The target is a bacterial transcriptional regulator of the XRE family, possibly a single domain of it, and the binder is a nanobody.

Target sequence: MNILEVFWTNVHYQAEEKGVTFTALMGGNTTGAKNKTANITLKKVQEIAEILGIDDYASLFEQVEEETWMN

Starting nanobody: EVQLVESGGGLVQPGGSLRLSCAASGFTFSFYNMAWYRQAPGKGRELVAGISDNGKADYADSVKGRFTISRDNAKNTLYLQMNSLRPEDTAVYYCAARLARPRSAPPPPDYWGQGTLVTVSS

Modelled complex:
Amino acid sequence: MNILEVFWTNVHYQAEEKGVTFTALMGGNTTGAKNKTANITLKKVQEIAEILGIDDYASLFEQVEEETWMN
Amino acid sequence: EVQLVESGGGLVQPGGSLRLSCAASGFTFSFYNMAWYRQAPGKGRELVAGISDNGKADYADSVKGRFTISRDNAKNTLYLQMNSLRPEDTAVYYCAARLARPRSAPPPPDYWGQGTLVTVSS
Repeated sequence: MNILEVFWTNVHYQAEEKGVTFTALMGGNTTGAKNKTANITLKKVQEIAEILGIDDYASLFEQVEEETWMN
Repeated sequence: EVQLVESGGGLVQPGGSLRLSCAASGFTFSFYNMAWYRQAPGKGRELVAGISDNGKADYADSVKGRFTISRDNAKNTLYLQMNSLRPEDTAVYYCAARLARPRSAPPPPDYWGQGTLVTVSS
């Protein structure tokens, strides 16, 4: 996974767990964030972290292995 | 309310084909890893095929080369194309969804469908 895919996967997880909409995070254009393709500035990363109540920004870049359903 | 509704099951002869569909609603489909499970009479539920939220597919050894899992995020639908069907493929097939997570501990699925029966009989 590239860094944008890692970031957006972590945001997807946090937003679902906390009941936060992507409209609340992004405003009117959420397609690229939902598809994990949107480029993002470090300022926007900070804003998203604040909305999600995350103090440790590094947690939004936690390594994600592509999940396999097999053992 | 989350719903997963399977369809496309039926009776088919060995060597035949079926295409299963799973219509999803009530959650953000593109955020979820999706899978097909099956349960034969008297047996436990087993994983058949999975597809990540990014579209990466994985298969049980018993179905590799015969079954193809796919998803259409625009239609909120998961598919299973089953070819070269064998009597041992007879089972109830279940659609399952699991939220994509940053860590890869494989928890149970978050949501299950009701199942669709596939009978392969000579």

The site combines the target's helical residues, including W8, T9, H12, Y13, E16, F22 and K34, with loop residues M1, K36 and the acidic stretch from E62 to M70. Numbering is sequential along each chain, with no antibody scheme applied. Every structure here is predicted, and every change in binding is computed from those structures rather than measured. Each step modifies the parent sequence, the best design so far.

## Step 1: R101→W

The starting nanobody cannot be placed reliably on the target, so R101, in CDR3, has no assignable partners. Against the target, the R101→W form is predicted to perform worse than the parent sequence. It too lacks a dependable pose, leaving no structural explanation.

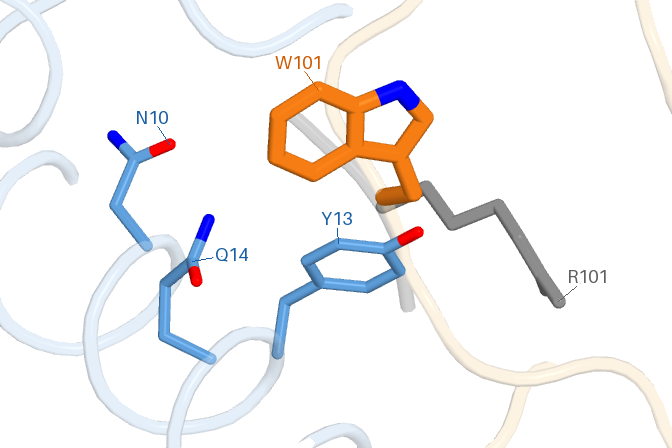
R101→W near target N10, Y13 and Q14, with the old side chain gray, the new one orange and target residues blue. In every panel, a dashed line is a polar contact in that particular model; some don't hold up in repeat predictions, and the text doesn't count them.

## Step 2: A35→T/N54→E

These substitutions fall in CDR1 and CDR2 respectively, again without defined contacts. Carrying A35→T/N54→E, the modelled complex appears about as stable as that of the parent sequence. Its arrangement remains uncertain, and neither change is kept.

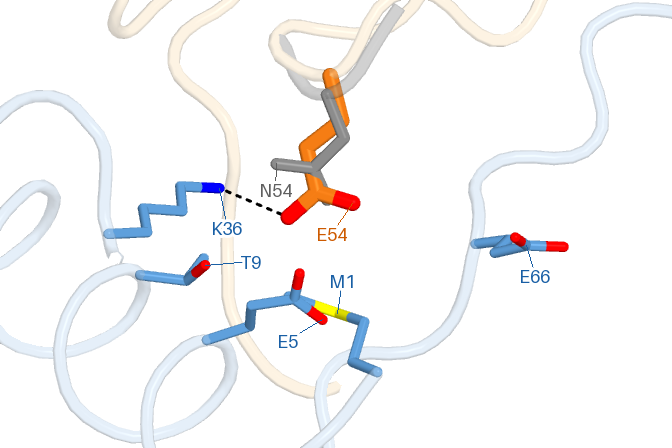
N54→E with target M1, E5, T9, K36 and E66.

## Step 3: N54→I

The same CDR2 asparagine, its partners unknown, becomes a branched hydrophobic residue. All told, the N54→I variant is predicted to bind far more strongly. A credible pose emerges, with I54 against target M1 and E5, probably because isoleucine suits the methionine and the aliphatic part of the glutamate. This becomes the parent sequence.

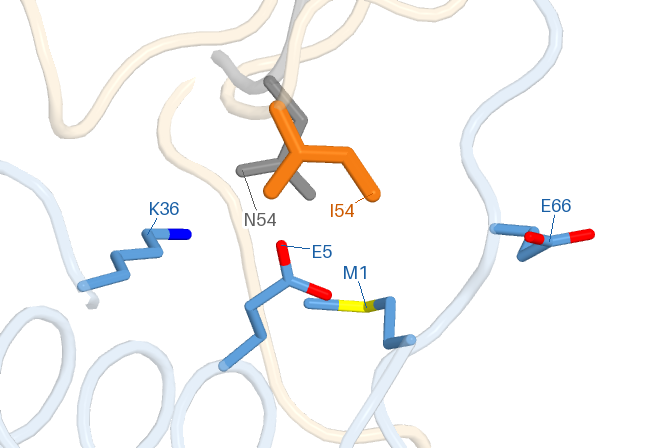
N54→I with target M1, E5, K36 and E66.

## Step 4: R101→H

In the parent sequence, R101 lies against target Y13 and E65, makes a backbone-to-backbone hydrogen bond with E65 and forms a salt bridge with E67. Predicted binding is greatly diminished by R101→H. The pose becomes uncertain again, suggesting that a short, mostly neutral ring cannot replace arginine's reach and charge.

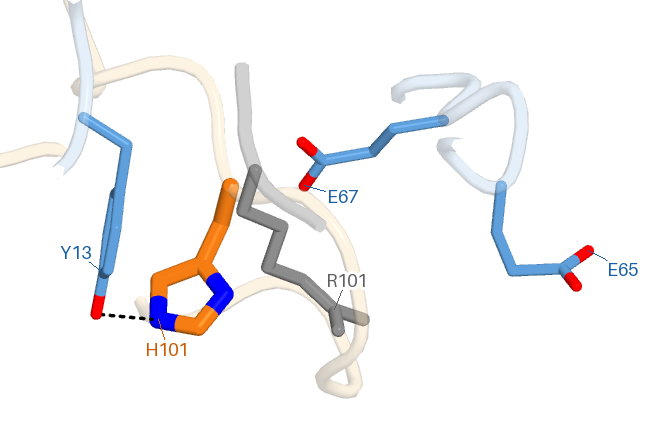
R101→H beside target Y13, E65 and E67.

## Step 5: D110→V

D110, late in CDR3, makes no lasting contact with the target. The D110→V form is predicted to perform better than the parent sequence and is carried forward. Valine makes no lasting contact either, but binder F31 gains target W8 and T9, and the S30 backbone bonds to target K36, while binder L99 leaves target E16. The benefit looks indirect, perhaps through loop shape or reduced negative charge near an acidic target.

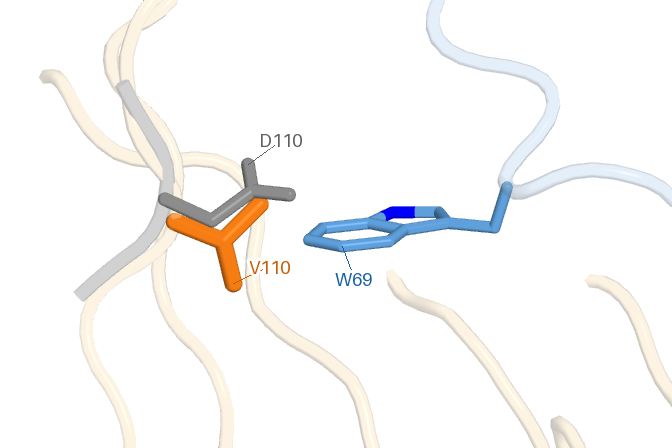
D110→V near target W69.

## Step 6: R101→L

R101 now rests on target Y13 and E65 and keeps its backbone bond to E65. Carrying R101→L, the modelled complex appears far less stable. Leucine meets target E16 instead, and the nanobody shifts, gaining contacts with target Y13, W69 and E66 but losing those just made by S30 and F31. Hydrophobic bulk alone seems unable to hold CDR3 in place.

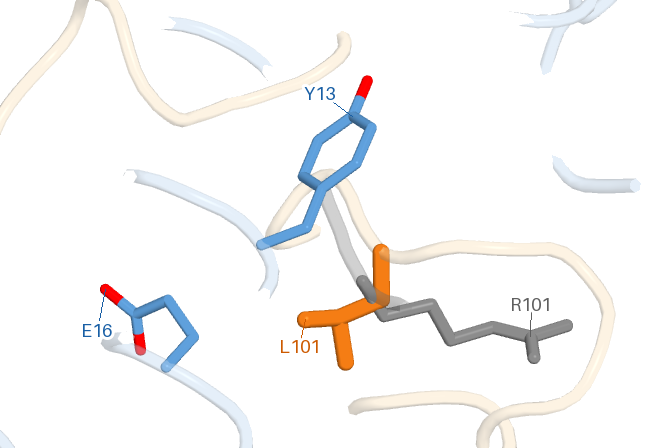
R101→L with target Y13 and E16, the old binder superposed on the new pose.

## Step 7: Y32→D

Y32, in CDR1, has no consistent partner on the target. All told, the Y32→D variant is expected to bind far more weakly. The aspartate forms a salt bridge with target K36, and binder R101 regains target E67, but T28 and S30 lose their hold on target K34 and K36. The new ion pairs apparently cannot pay for disturbing the rest of CDR1.

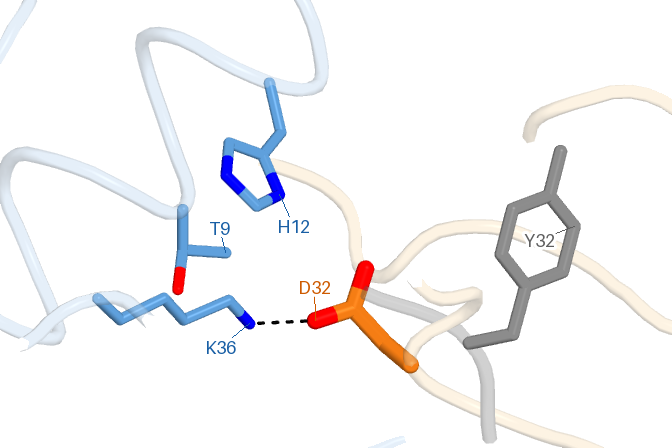
Y32→D with target T9, H12 and K36.

## Step 8: L99→P

Here the substitution removes a CDR3 leucine that leans on target Y13. Computed binding is sharply diminished by L99→P. Proline finds no steady partner and the pose moves, bringing CDR2 onto target Y13 and E66 while CDR1 loses contacts with W8, T9 and K36. Lost packing or a constrained backbone could be responsible in this parent sequence.

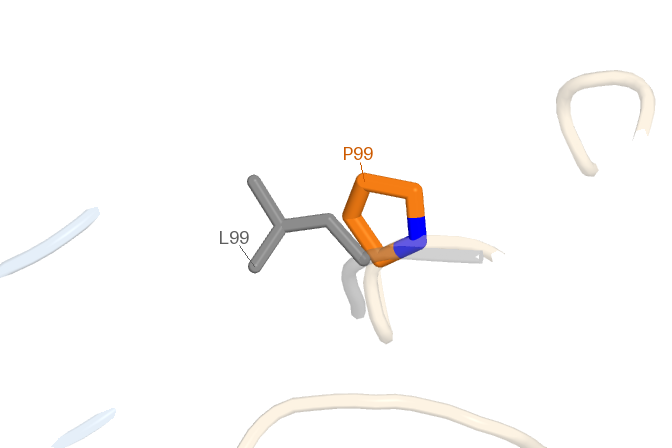
L99→P with the old binder superposed on the new pose and no target residue near enough to draw.

## Step 9: I54→Y

Binder I54 sits against target M1 and E5. The I54→Y form is predicted to perform far worse than the parent sequence. Tyrosine keeps M1 but loses E5, so this spot may fit a compact aliphatic group better than a long aromatic one.

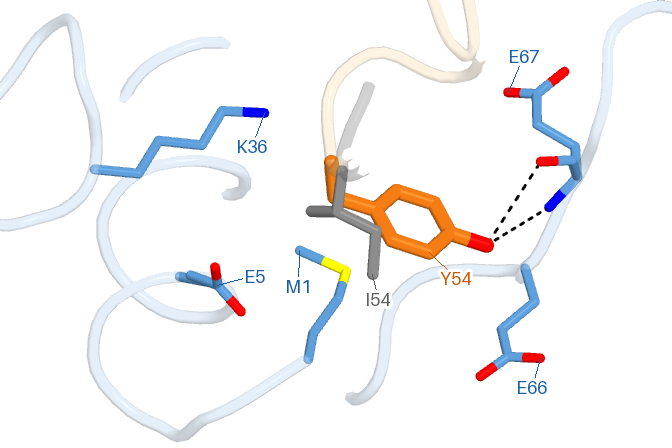
I54→Y with target M1, E5, K36, E66 and E67.

## Step 10: D53→F

D53, in CDR2, forms a salt bridge with target K36. Carrying D53→F, the modelled complex appears more stable, and the substitution is kept. The ring packs against target M1, T9, K36 and V64. Elsewhere, binder T28 gains target H12 and R101 pairs with E67, while binder N33 and A96 lose contacts. Burying a broad nonpolar surface plausibly outweighs the lost ion pair.

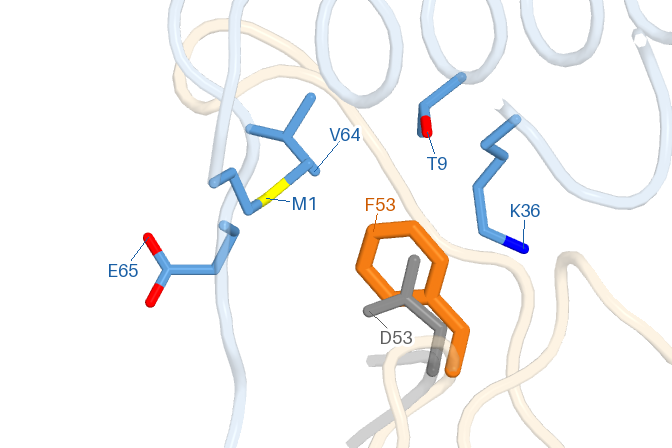
D53→F among target M1, T9, K36, V64 and E65.

## Step 11: F31→P

F31, in CDR1, nestles among target W8, T9, H12, F22, K34 and K36. All told, the F31→P variant is predicted to bind far more weakly. Only the H12 contact survives, presumably because proline is too small to fill this pocket of aromatic rings and lysine chains.

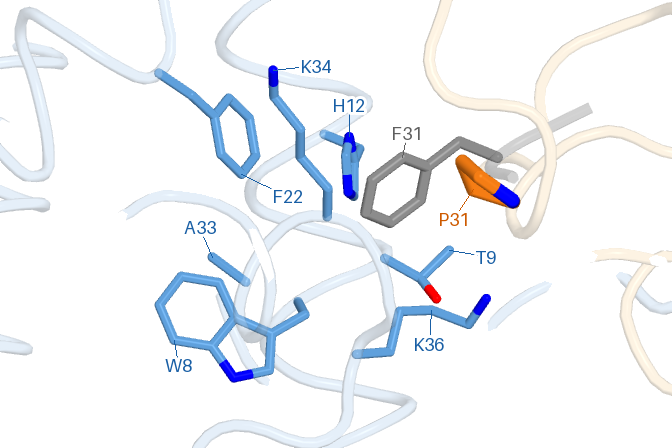
F31→P among target W8, T9, H12, F22, A33, K34 and K36.

## Step 12: A35→L/I54→Y

Binder A35 has no regular partner, while I54 touches target M1. Predicted binding is diminished by A35→L/I54→Y. L35 reaches target W69 and Y54 retains M1, but binder Y37 loses its hydrogen bond to target M70, and R98 its salt bridge to E67. Tyrosine was unfavorable earlier, though the leucine's own effect cannot be separated here.

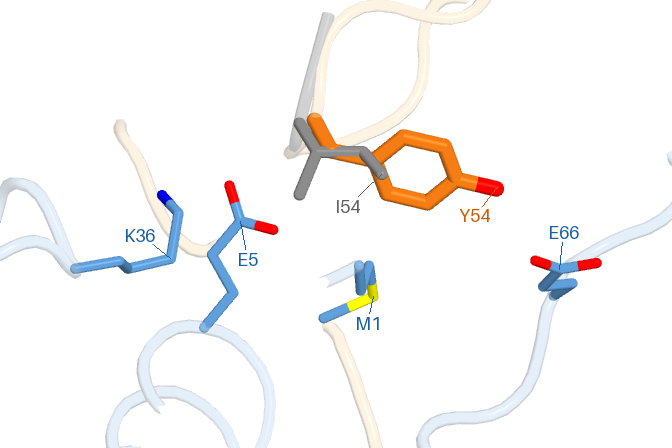
I54→Y near target M1, E5, K36 and E66.

## Step 13: Y32→P

Binder Y32 now just grazes target H12. Against the target, the Y32→P form is computed to perform far worse than the parent sequence. Proline makes no stable contact, binder T28 loses target H12 and K34, and F31 loses W8. As with aspartate, the neighbors suffer, suggesting that tyrosine supports the shape of CDR1.

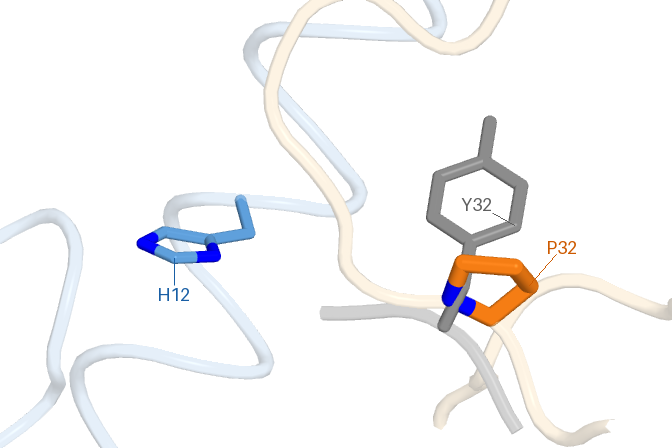
Y32→P beside target H12.

## Step 14: R101→M

Binder R101 has its packing against target Y13 and E65, its backbone bond to E65 and its salt bridge to E67. Carrying R101→M, the modelled complex appears less stable. Methionine keeps only Y13, and binder R103 trades a hydrogen bond with target E62 for one with Q63. A flexible chain probably imitates arginine's stem but cannot engage the acidic residues.

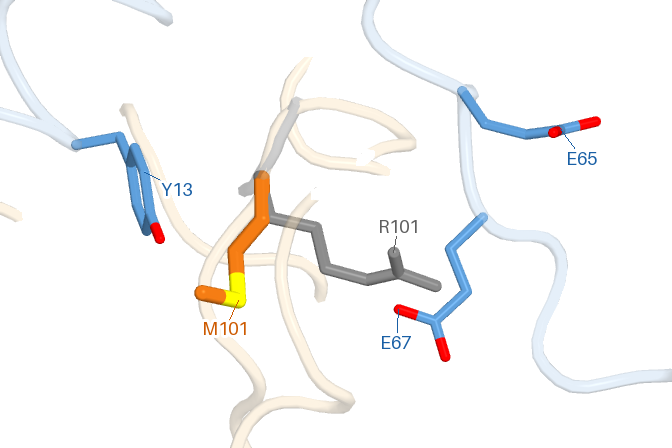
R101→M with target Y13, E65 and E67.

## Step 15: A97→F

A97, at the base of CDR3, has no persistent target contact. All told, the A97→F variant is predicted to bind about as strongly as the parent sequence. The ring only brushes target M70, and binder N33 picks up target E67, apparently too little to matter. Alanine stays.

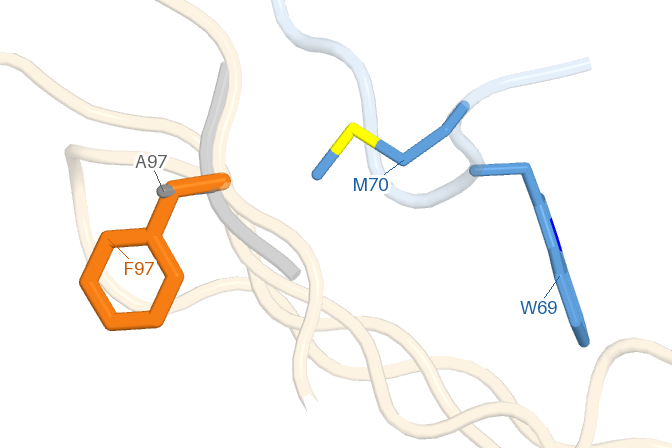
A97→F near target W69 and M70.

## Step 16: R98→S

R98, in CDR3, forms a salt bridge with target E67. Expected binding is greatly diminished by R98→S, and no reliable pose remains. Serine gives up both charge and a long side chain, either of which may help seat the target's acidic tail.

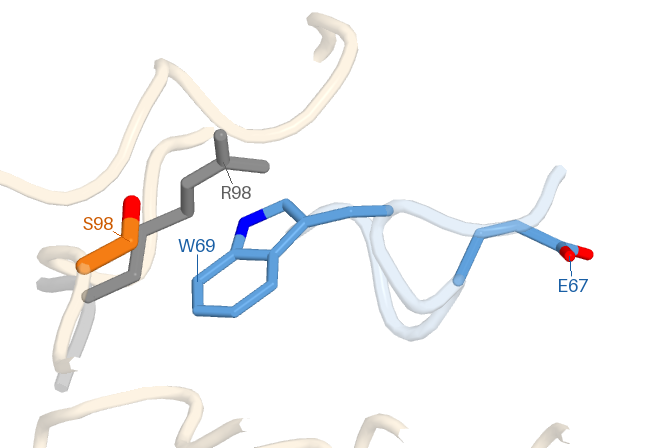
R98→S with target E67 and W69.

## Step 17: V110→P

Binder V110 still lacks a steady partner. The V110→P form is predicted to perform on a par with the parent sequence. Proline meets target W69, and other binder residues gain T68 and M70, but hydrogen bonds to target M70 and E62 disappear, along with a contact to H12. Gains and losses seem to cancel, and valine stays.

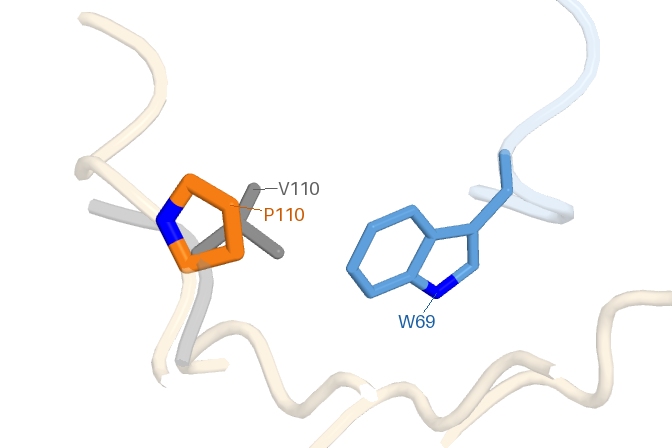
V110→P beside target W69.

## Step 18: T28→I/L99→P

T28, in CDR1, touches target H12 and K34, while L99 rests on target Y13. Carrying T28→I/L99→P, the modelled complex appears more stable, and both substitutions are kept. I28 adds target F22, P99 skims H12 and E16, and binder Y32 now packs against those two residues and hydrogen bonds to E16. Binder R98 loses its salt bridge. Better CDR1 packing is a plausible cause, but proline alone was strongly unfavorable in an earlier parent sequence, and neither substitution can be credited separately.

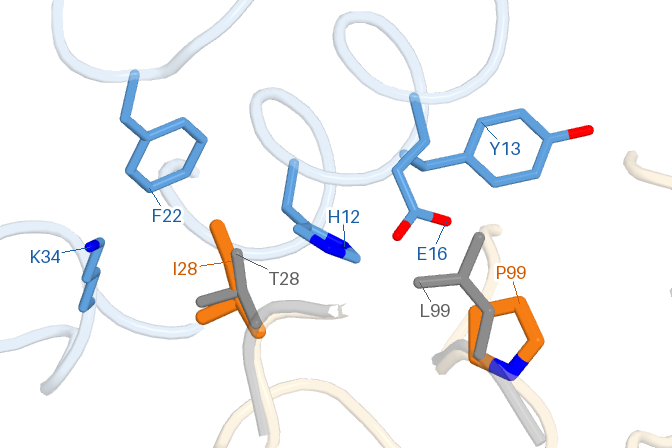
T28→I/L99→P with target H12, Y13, E16, F22 and K34.

## Step 19: I54→N/P99→L

Two starting residues return, replacing I54, which touches target M1, and P99, which skims H12 and E16. All told, the I54→N/P99→L variant is predicted to bind more weakly. N54 makes only glancing contacts. L99 packs against target Y13 and E16, but binder I28 loses target F22, and Y32 loses H12 and its hydrogen bond to E16. Leucine may compete with Y32, although the loss of isoleucine could also explain the result.

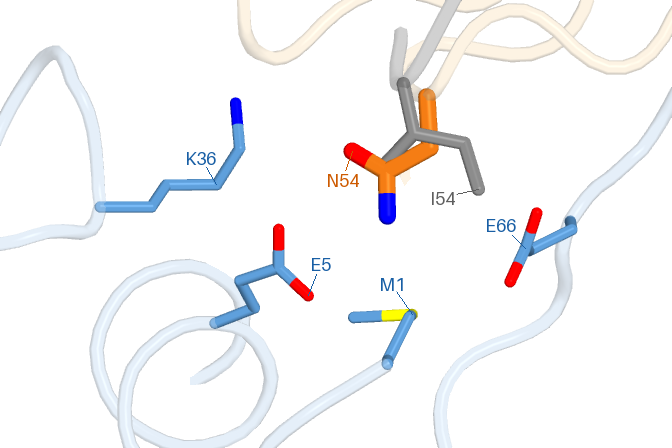
I54→N with target M1, E5, K36 and E66.

## The resulting design and the target's preferences

The best design comes from step 18 and carries T28→I/D53→F/N54→I/L99→P/D110→V. It is predicted to bind far better than the start, with a confidently modelled interface.

Final sequence: EVQLVESGGGLVQPGGSLRLSCAASGFIFSFYNMAWYRQAPGKGRELVAGISFIGKADYADSVKGRFTISRDNAKNTLYLQMNSLRPEDTAVYYCAARPARPRSAPPPPVYWGQGTLVTVSS

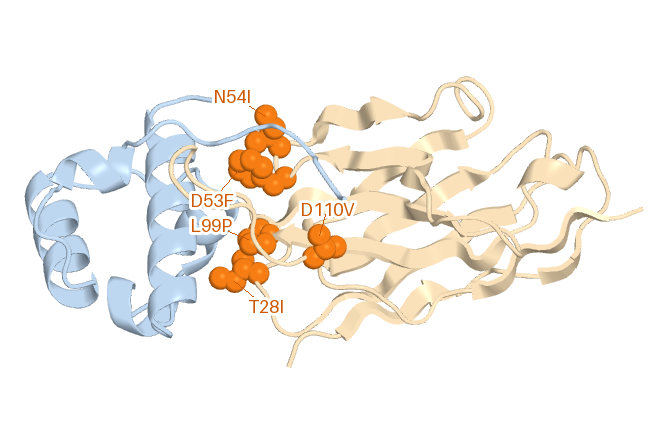
The final complex, with the target pale blue, the binder pale orange and side chains that differ from the start as orange spheres.

In CDR1 and CDR2, the predictions favor well-fitted hydrophobic side chains. Aromatic F31 fills the pocket around target W8, H12 and F22, with I28 alongside, while F53 covers target M1, T9, K36 and V64 and compact I54 meets M1. Binder S30 supplies hydrogen bonds to target K34 and K36, and Y32 engages H12 and E16.

Along the acidic tail, they favor long, positively charged side chains and hydrogen bonding. Binder R101 spans target Y13, E65 and E67, and R98 ends up against W69 and M70, so its value probably extends beyond charge. Binder R103 pairs with target E65, S104 bonds to E62, and framework Y37 and L47 cradle M70, though none of these four was varied. Neutral valine or proline suits binder position 110, whereas proline at 99 is supported only in a design that also has I28 and F53.

The predictions argue against replacing binder R98 or R101, putting proline at 31 or 32, putting aspartate at 32, or enlarging I54 to tyrosine. Extra packing near target W69 and M70 brings no computed gain in these variants, and a new salt bridge seems a poor trade when it disturbs the fit of CDR1.